The target is RNA 2',3'-cyclic phosphodiesterase from Bacillaceae.

Target sequence: MKRRLRELSEHYFLAVPLPIHIKELLDDYSKKWYSKLPFKKWTYKDDFHITLSFLGPVTYTKCVELMDHLQKELDGFKSFDLSIQQLGIFGSDLQPRVWWFGLKNSNELMNLQIKIRNVCEEIGISIEKRPYNPHITIAKKYNNMLDKKFEVPLRWEEEALNFKVNEIVLYKIQPSNKPSYLPAESIKLKI

Starting minibinder: GEREREARNEALFREAEETYRQYQANGADPDSPFANRLRELFPELEDDDELDDVLWDLYGHLMY

Computed backbone of the complex, before any changes:
């Protein structure tokens, strides 16, 4: 019997959610580029987020175990501010695989990610070994079929967008859906 | 039971994740054995465009 798309949603990640007004501003910026850049997938407004850790294919039972451990590990972890003030890419200038909004460096965000990584390792969840590069994906799947050089903006020329991080969320991936990410569990940070 | 089904699904998706990694590392060739295996792992997906969209949703982070 063939697998259904429901079974494909056994994939989860942990992320910092963005306030609605930030998502609206990011969507307004992104829309200006839809017809100018040959990316095939643009982040849906409600799907903007900052990934902390991709958990990959894991069971929901394992995710509950993770969140129970994280609730204890993050006890007393204070809320903190982030600032969106950069643009960047993964890939090359000629073949940008991912175009993203960048963040001002944040020790708090890096510390949060380290704690999550340590708990994942403690309970046996395999995680990304490459250095953590926090970002908010704008677009991906670059397709330059026209053999034409496009200039992806790499400088944020707007005012910085500031917001408070007061929770982390476990998201379930719903491939081919909009929104693509379903909030399943959350942990609130200390005020 | 349910635990056995979850273990099979997890193992299957770990294979899908690794196969996608190899597919991308080898130039994303649609005629490669990796592409063929990905089609076998997701037989409900009707064509390569749909498959690619799902694979990016699930495993695109490997290409960051």
């Amino acid at each position: 019997m063939k697998r259904r798309l429901r079974e494909l949603s056994e994939h989860y990640f942990l992320a910092v959610p963005l306030p609605i007004h930030i998502k609206e501003l990011l969507d307004d910026y992104s829309k200006k580029w839809y017809s100018k850049l040959p990316f095939k997938k643009w982040t849906y407004k409600d799907d903007f987020h900052i990934t902390l850790s991709f958990l990959g294919p894991v069971t929901y039972t394992k995710c509950v175990e993770l969140m129970d451990h994280l609730q204890k590990e993050l006890d007393g972890f204070k809320s903190f501010d982030l600032s969106i003030q950069q643009l960047g890419i993964f890939g090359s200038d000629l073949q940008p695989r991912v175009w993203w909004f960048g963040l001002k460096n944040s020790n708090e965000l890096m510390n949060l990610q380290i704690k999550i990584r340590n708990v994942c390792e403690e309970i046996g969840i395999s995680i990304e070994k490459r250095p953590y590069n926090p970002h908010i994906t704008i677009a991906k799947k670059y397709n330059n079929m026209l053999d034409k050089k496009f200039e992806v903006p790499l400088r944020w020329e707007e005012e910085a967008l500031n917001f408070k991080v007061n929770e982390i969320v476990l998201y379930k991936i719903q491939p081919s859906n909009k929104p693509s990410y379903l909030p399943a569990e959350s942990i609130k940070l200390k005020i | 039971g349910e635990r056995e089904r979850e273990a099979r699904n997890e193992a299957l998706f770990r294979e899908a994740e690794e196969t996608y990694r190899q597919y991308q590392a080898n130039g994303a060739d649609p005629d490669s054995p990796f592409a063929n295996r990905l089609r076998e792992l997701f037989p409900e997906l009707e064509d390569d465009d749909e498959l690619d969209d799902v694979l990016w949703d699930l495993y695109g982070h490997l290409m960051y």

All structures and binding changes here are computed by a model, not measured.

With the starting design as the template, what happens on changing binder Tyr64 to Arg?

Prediction: The candidate scores far below the template. The binder's terminal tyrosine lies against target Phe54, Phe90, Val98 and His135. The arginine version cannot be placed reliably; a charge probably suits this largely hydrophobic patch poorly.

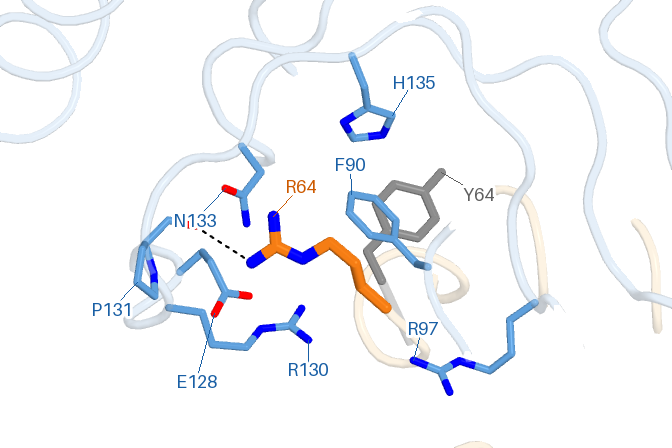
Tyr64 (gray) to Arg (orange), with target Phe90, Arg97, Arg130 and His135 in blue. Throughout, dashed lines are the polar contacts of just the one model drawn; the discussion ignores those that don't recur across predictions.

What about changing binder Tyr64 to Met?

Prediction: The effect is strongly negative, and no dependable pose emerges. Methionine is hydrophobic but flexible, so both replacements together suggest that the patch prefers a broad aromatic ring.

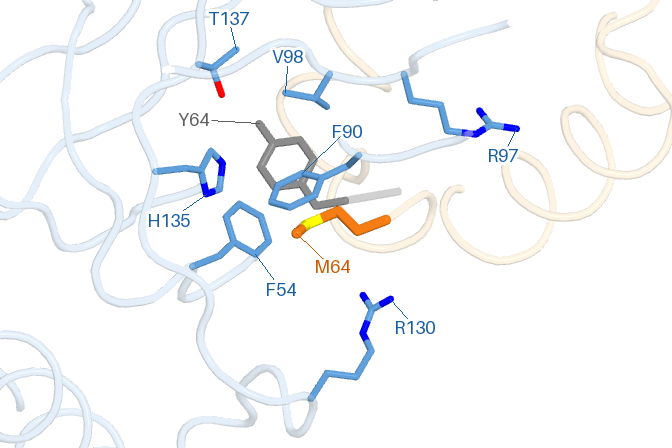
Tyr64 to Met, with target Phe54, Phe90, Val98 and His135.

How does binder His61 to Tyr, in helix 3, fare?

Prediction: It underperforms in silico. Either ring rests on target Phe54, and the backbone hydrogen bond to target Arg130 persists, so the contacts leave the decline unexplained.

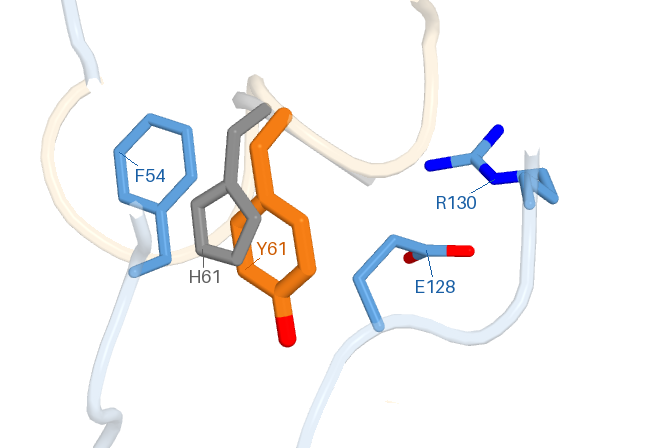
His61 to Tyr, with target Phe54, Glu128 and Arg130.

What follows from changing binder Trp56 to Gln?

Prediction: The candidate is far inferior by the score. This helix 3 tryptophan leans on target Lys140 and Lys141, plausibly covering their hydrocarbon stems better than a smaller, polar glutamine could. The candidate's own placement is uncertain.

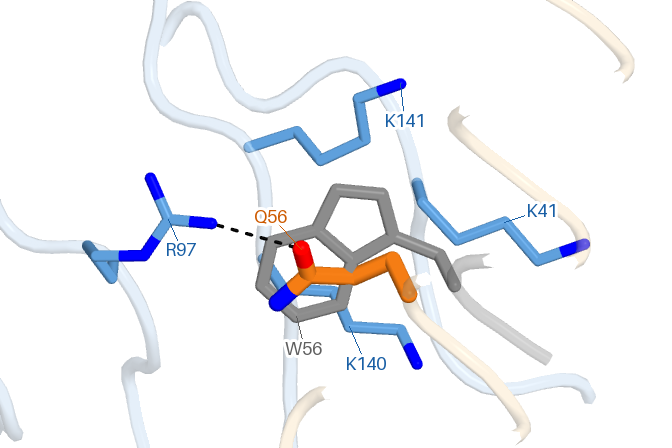
Trp56 to Gln, with target Lys41, Arg97, Lys140 and Lys141.

Suppose binder Leu58 to Tyr is paired with Tyr64 to Gln?

Prediction: The pair scores far below the template, with no trustworthy pose. Leu58, in helix 3, normally meets target His11, Ile173 and Pro175. Losing the ring at position 64 could account for the drop, but neither replacement is isolated.

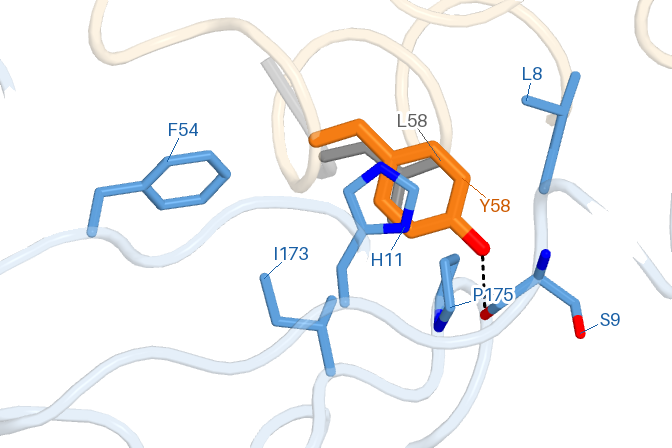
Leu58 to Tyr, with target His11, Ile173 and Pro175.

What does binder Phe13 to Ser do in helix 1?

Prediction: The effect is roughly neutral, and the template keeps Phe13. Its ring touches target Glu7, Leu8, Glu10, His11 and Pro57, whereas serine hydrogen-bonds to target Ser9. Those bonds, plus new packing by binder Asn9 and Leu12, may offset the lost surface.

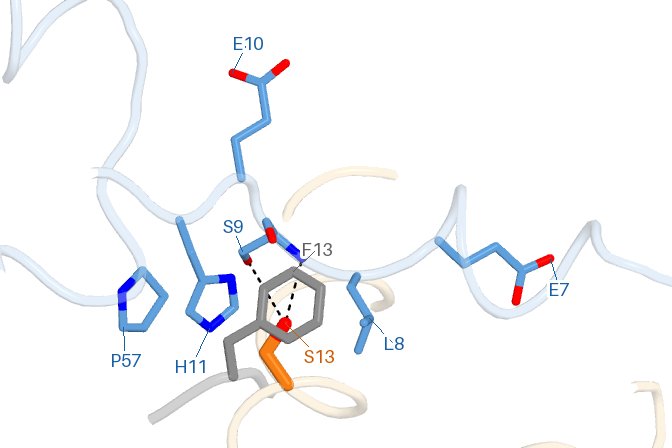
Phe13 to Ser, with target Leu8, Ser9, His11 and Pro57.

How does binder Leu41 to Phe compare?

Prediction: It is inferior by the score. Leu41, in helix 2, has no lasting contact with the target, and the candidate's pose is unresolved, so contacts offer no explanation.

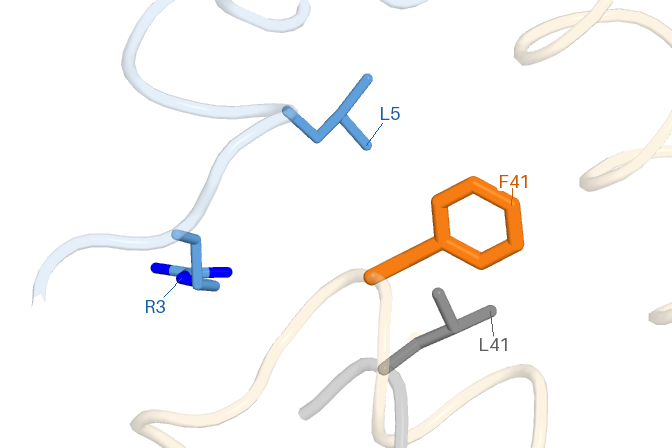
Leu41 to Phe, with target Arg3 and Leu5.

What comes of binder Glu10 to Ala together with Asp31 to Glu?

Prediction: The effect is negative. Glu10, in helix 1, only grazes target Pro57, Val58 and Thr59, while loop residue Asp31 has no regular target partner. Without a reliable pose for the candidate, the cause stays unclear.

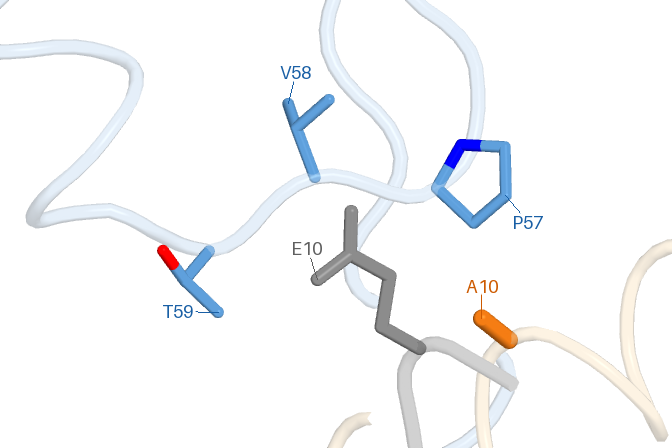
Glu10 to Ala, with target Pro57, Val58 and Thr59.

What happens on changing binder Glu44 to Lys, in helix 2?

Prediction: The modelled interface improves greatly, and this candidate becomes the template. Glutamate lies against target Arg4; lysine has no persistent target contact, and the binder shifts. In helix 1, Glu17 gains a hydrogen bond to target Ser9 and packing against target Pro57, while binder Tyr20 reaches target Gly56. Binder Glu6 and Phe13 give up some packing. Reversing the charge near an arginine may favor this new seating, making the benefit indirect.

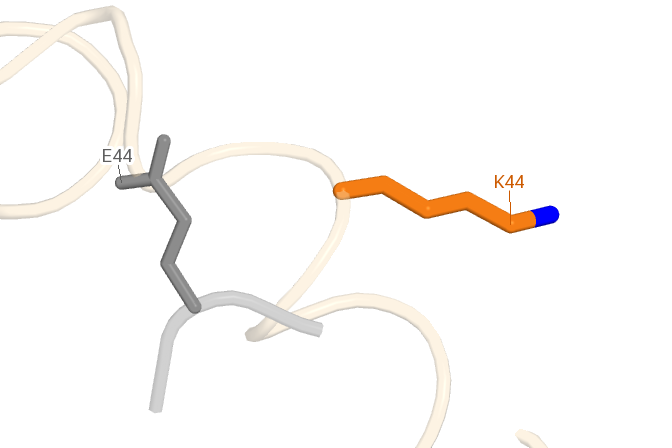
Glu44 to Lys, with the old binder overlaid on the new pose and no target residue near enough to draw.

How do binder Tyr20 to Gln and Gln24 to Met fare together?

Prediction: These helix 1 replacements score below the template. Position 20 still touches target Pro57 but loses Gly56. Methionine cannot reproduce glutamine's side-chain hydrogen bonds to the backbone of target Leu55 and Ser126. Either loss could matter.

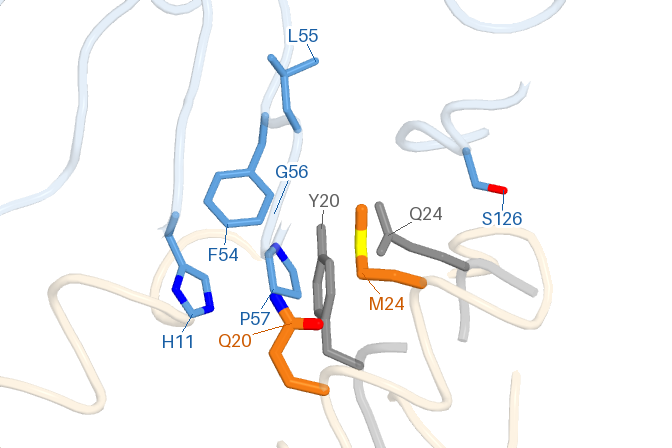
Tyr20 to Gln and Gln24 to Met, with target Leu55, Gly56, Pro57 and Ser126.

What if binder Glu10 to Ala accompanies Leu58 to Tyr?

Prediction: The candidate outperforms the template in silico, and both replacements are carried forward. Alanine gives up a marginal touch on target Leu5, while tyrosine retains leucine's target partners, His11, Ile173 and Pro175. Elsewhere, binder Asp48 gains a salt bridge to target Arg4, though some other polar contacts disappear. The larger ring may fill its site better, but credit cannot be assigned. Both replacements appeared earlier in losing pairs, so context seems to matter.

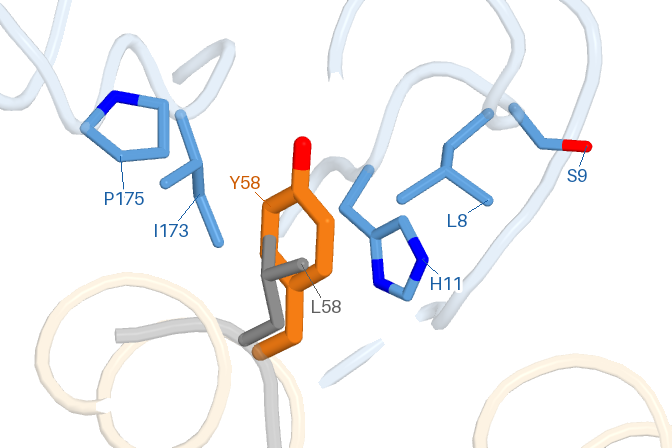
Leu58 to Tyr, with target Leu8, His11, Ile173 and Pro175.

What is the effect of binder Phe34 to Ala?

Prediction: The candidate scores about level with the template and is not adopted. Neither side chain at this helix 2 position consistently reaches the target, and contacts gained and lost elsewhere may cancel.

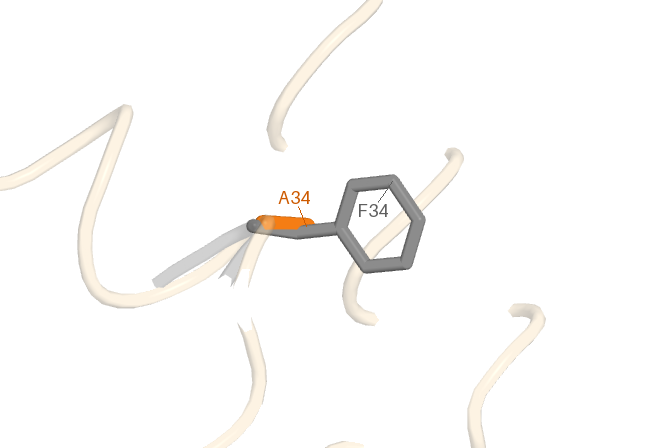
Phe34 to Ala, with no target residue near enough to draw.

Where does binder Asp52 to Asn, in helix 3, lead?

Prediction: It is superior by the score and becomes the template. Aspartate's salt bridges to target Lys41 and Lys141 give way to a hydrogen bond with Lys141. Binder Asp53 switches from target Lys41 to Lys141, and binder Asp57 gains a bridge to target Lys140. Removing one charge from a crowded acidic stretch may let the others pair more favorably.

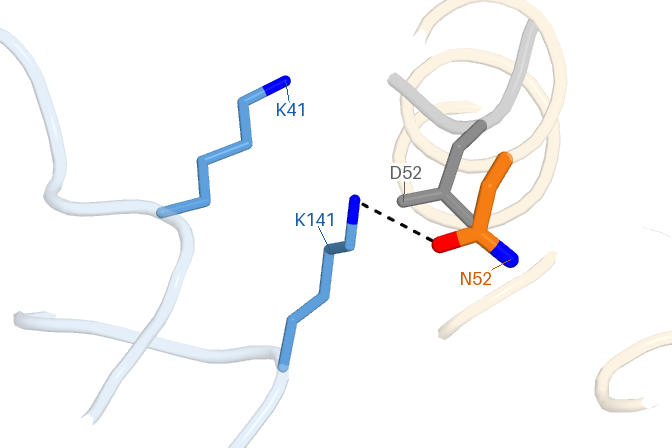
Asp52 to Asn, with target Lys41 and Lys141.

What results from binder Ala28 to Tyr plus Tyr59 to Phe?

Prediction: The modelled interface deteriorates sharply. At loop position 28, tyrosine adds contacts with target Ser126 and Glu128 but loses alanine's backbone pairing with target Lys129. In helix 3, Phe59 lacks the hydroxyl that hydrogen-bonds to target His11, and it hardly meets that residue. Either replacement could be responsible.

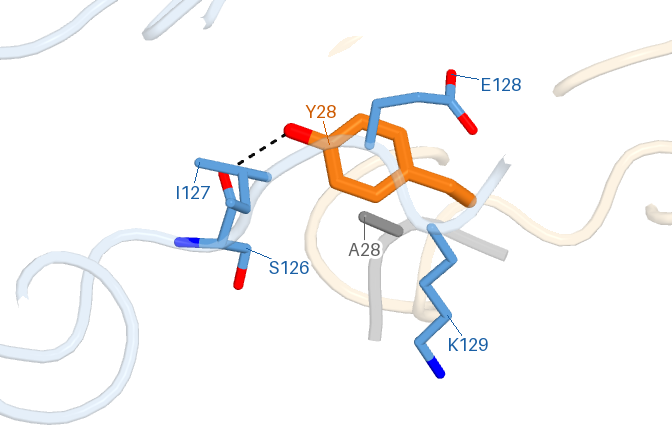
Ala28 to Tyr, with target Ser126, Ile127, Glu128 and Lys129.

How does binder Tyr58 to Phe with His61 to Thr compare?

Prediction: It underperforms heavily in silico. Phe58 preserves tyrosine's packing and adds target Leu8, but the short threonine no longer reaches target Phe54. Backbone hydrogen bonds from binder Ala28 and Tyr64 to target Lys129 and Arg130, respectively, also vanish. Losing the histidine ring is a plausible cause, though it is not tested alone.

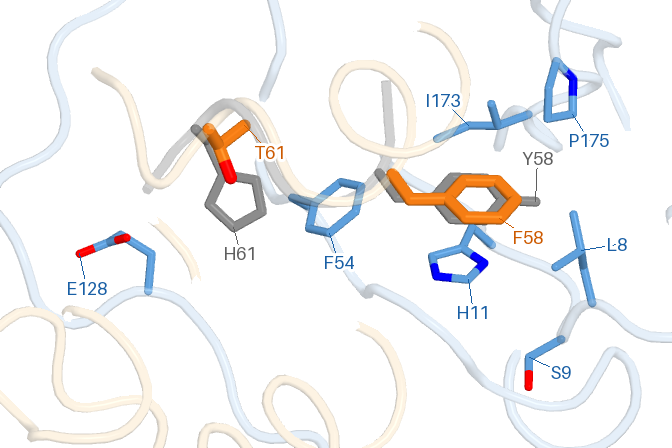
Tyr58 to Phe and His61 to Thr, with target Leu8, His11, Phe54 and Pro175.

The best design overall carries Glu10 to Ala, Glu44 to Lys, Asp52 to Asn and Leu58 to Tyr. It scores far above the start, and its interface is confidently predicted.

Final sequence: GEREREARNAALFREAEETYRQYQANGADPDSPFANRLRELFPKLEDDDELNDVLWDYYGHLMY

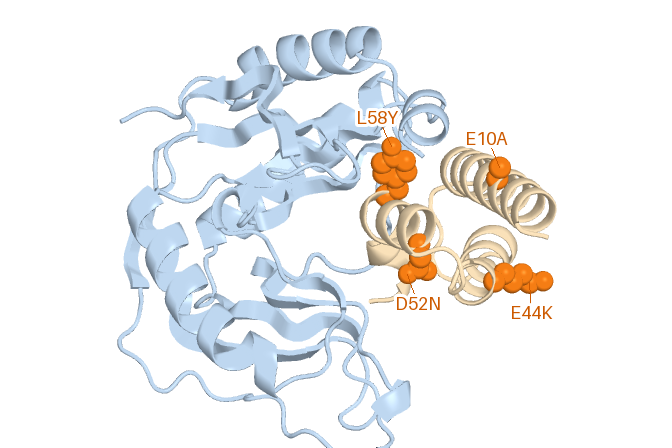
The final complex, with the target pale blue, the binder pale orange and the replaced side chains as orange spheres.

Against this target, the predictions favor an interface carried by rings in and just beyond binder helix 3: Trp56 against target Lys140 and Lys141, His61 on target Phe54, and Tyr64 among target Phe90, Val98 and His135. Beside the target's lysines, they prefer a neutral Asn52 alongside the binder's acidic Asp53 and Asp57. They also strongly favor lysine over glutamate at binder position 44, apparently through the overall pose.

Paired replacements lend more tentative support to binder Tyr20 and Tyr58 for packing, Gln24 and Tyr59 for hydrogen bonding, and a small Ala28. The predictions discourage removing the rings at binder positions 56 and 64, putting tyrosine at 61, or enlarging Leu41 to Phe.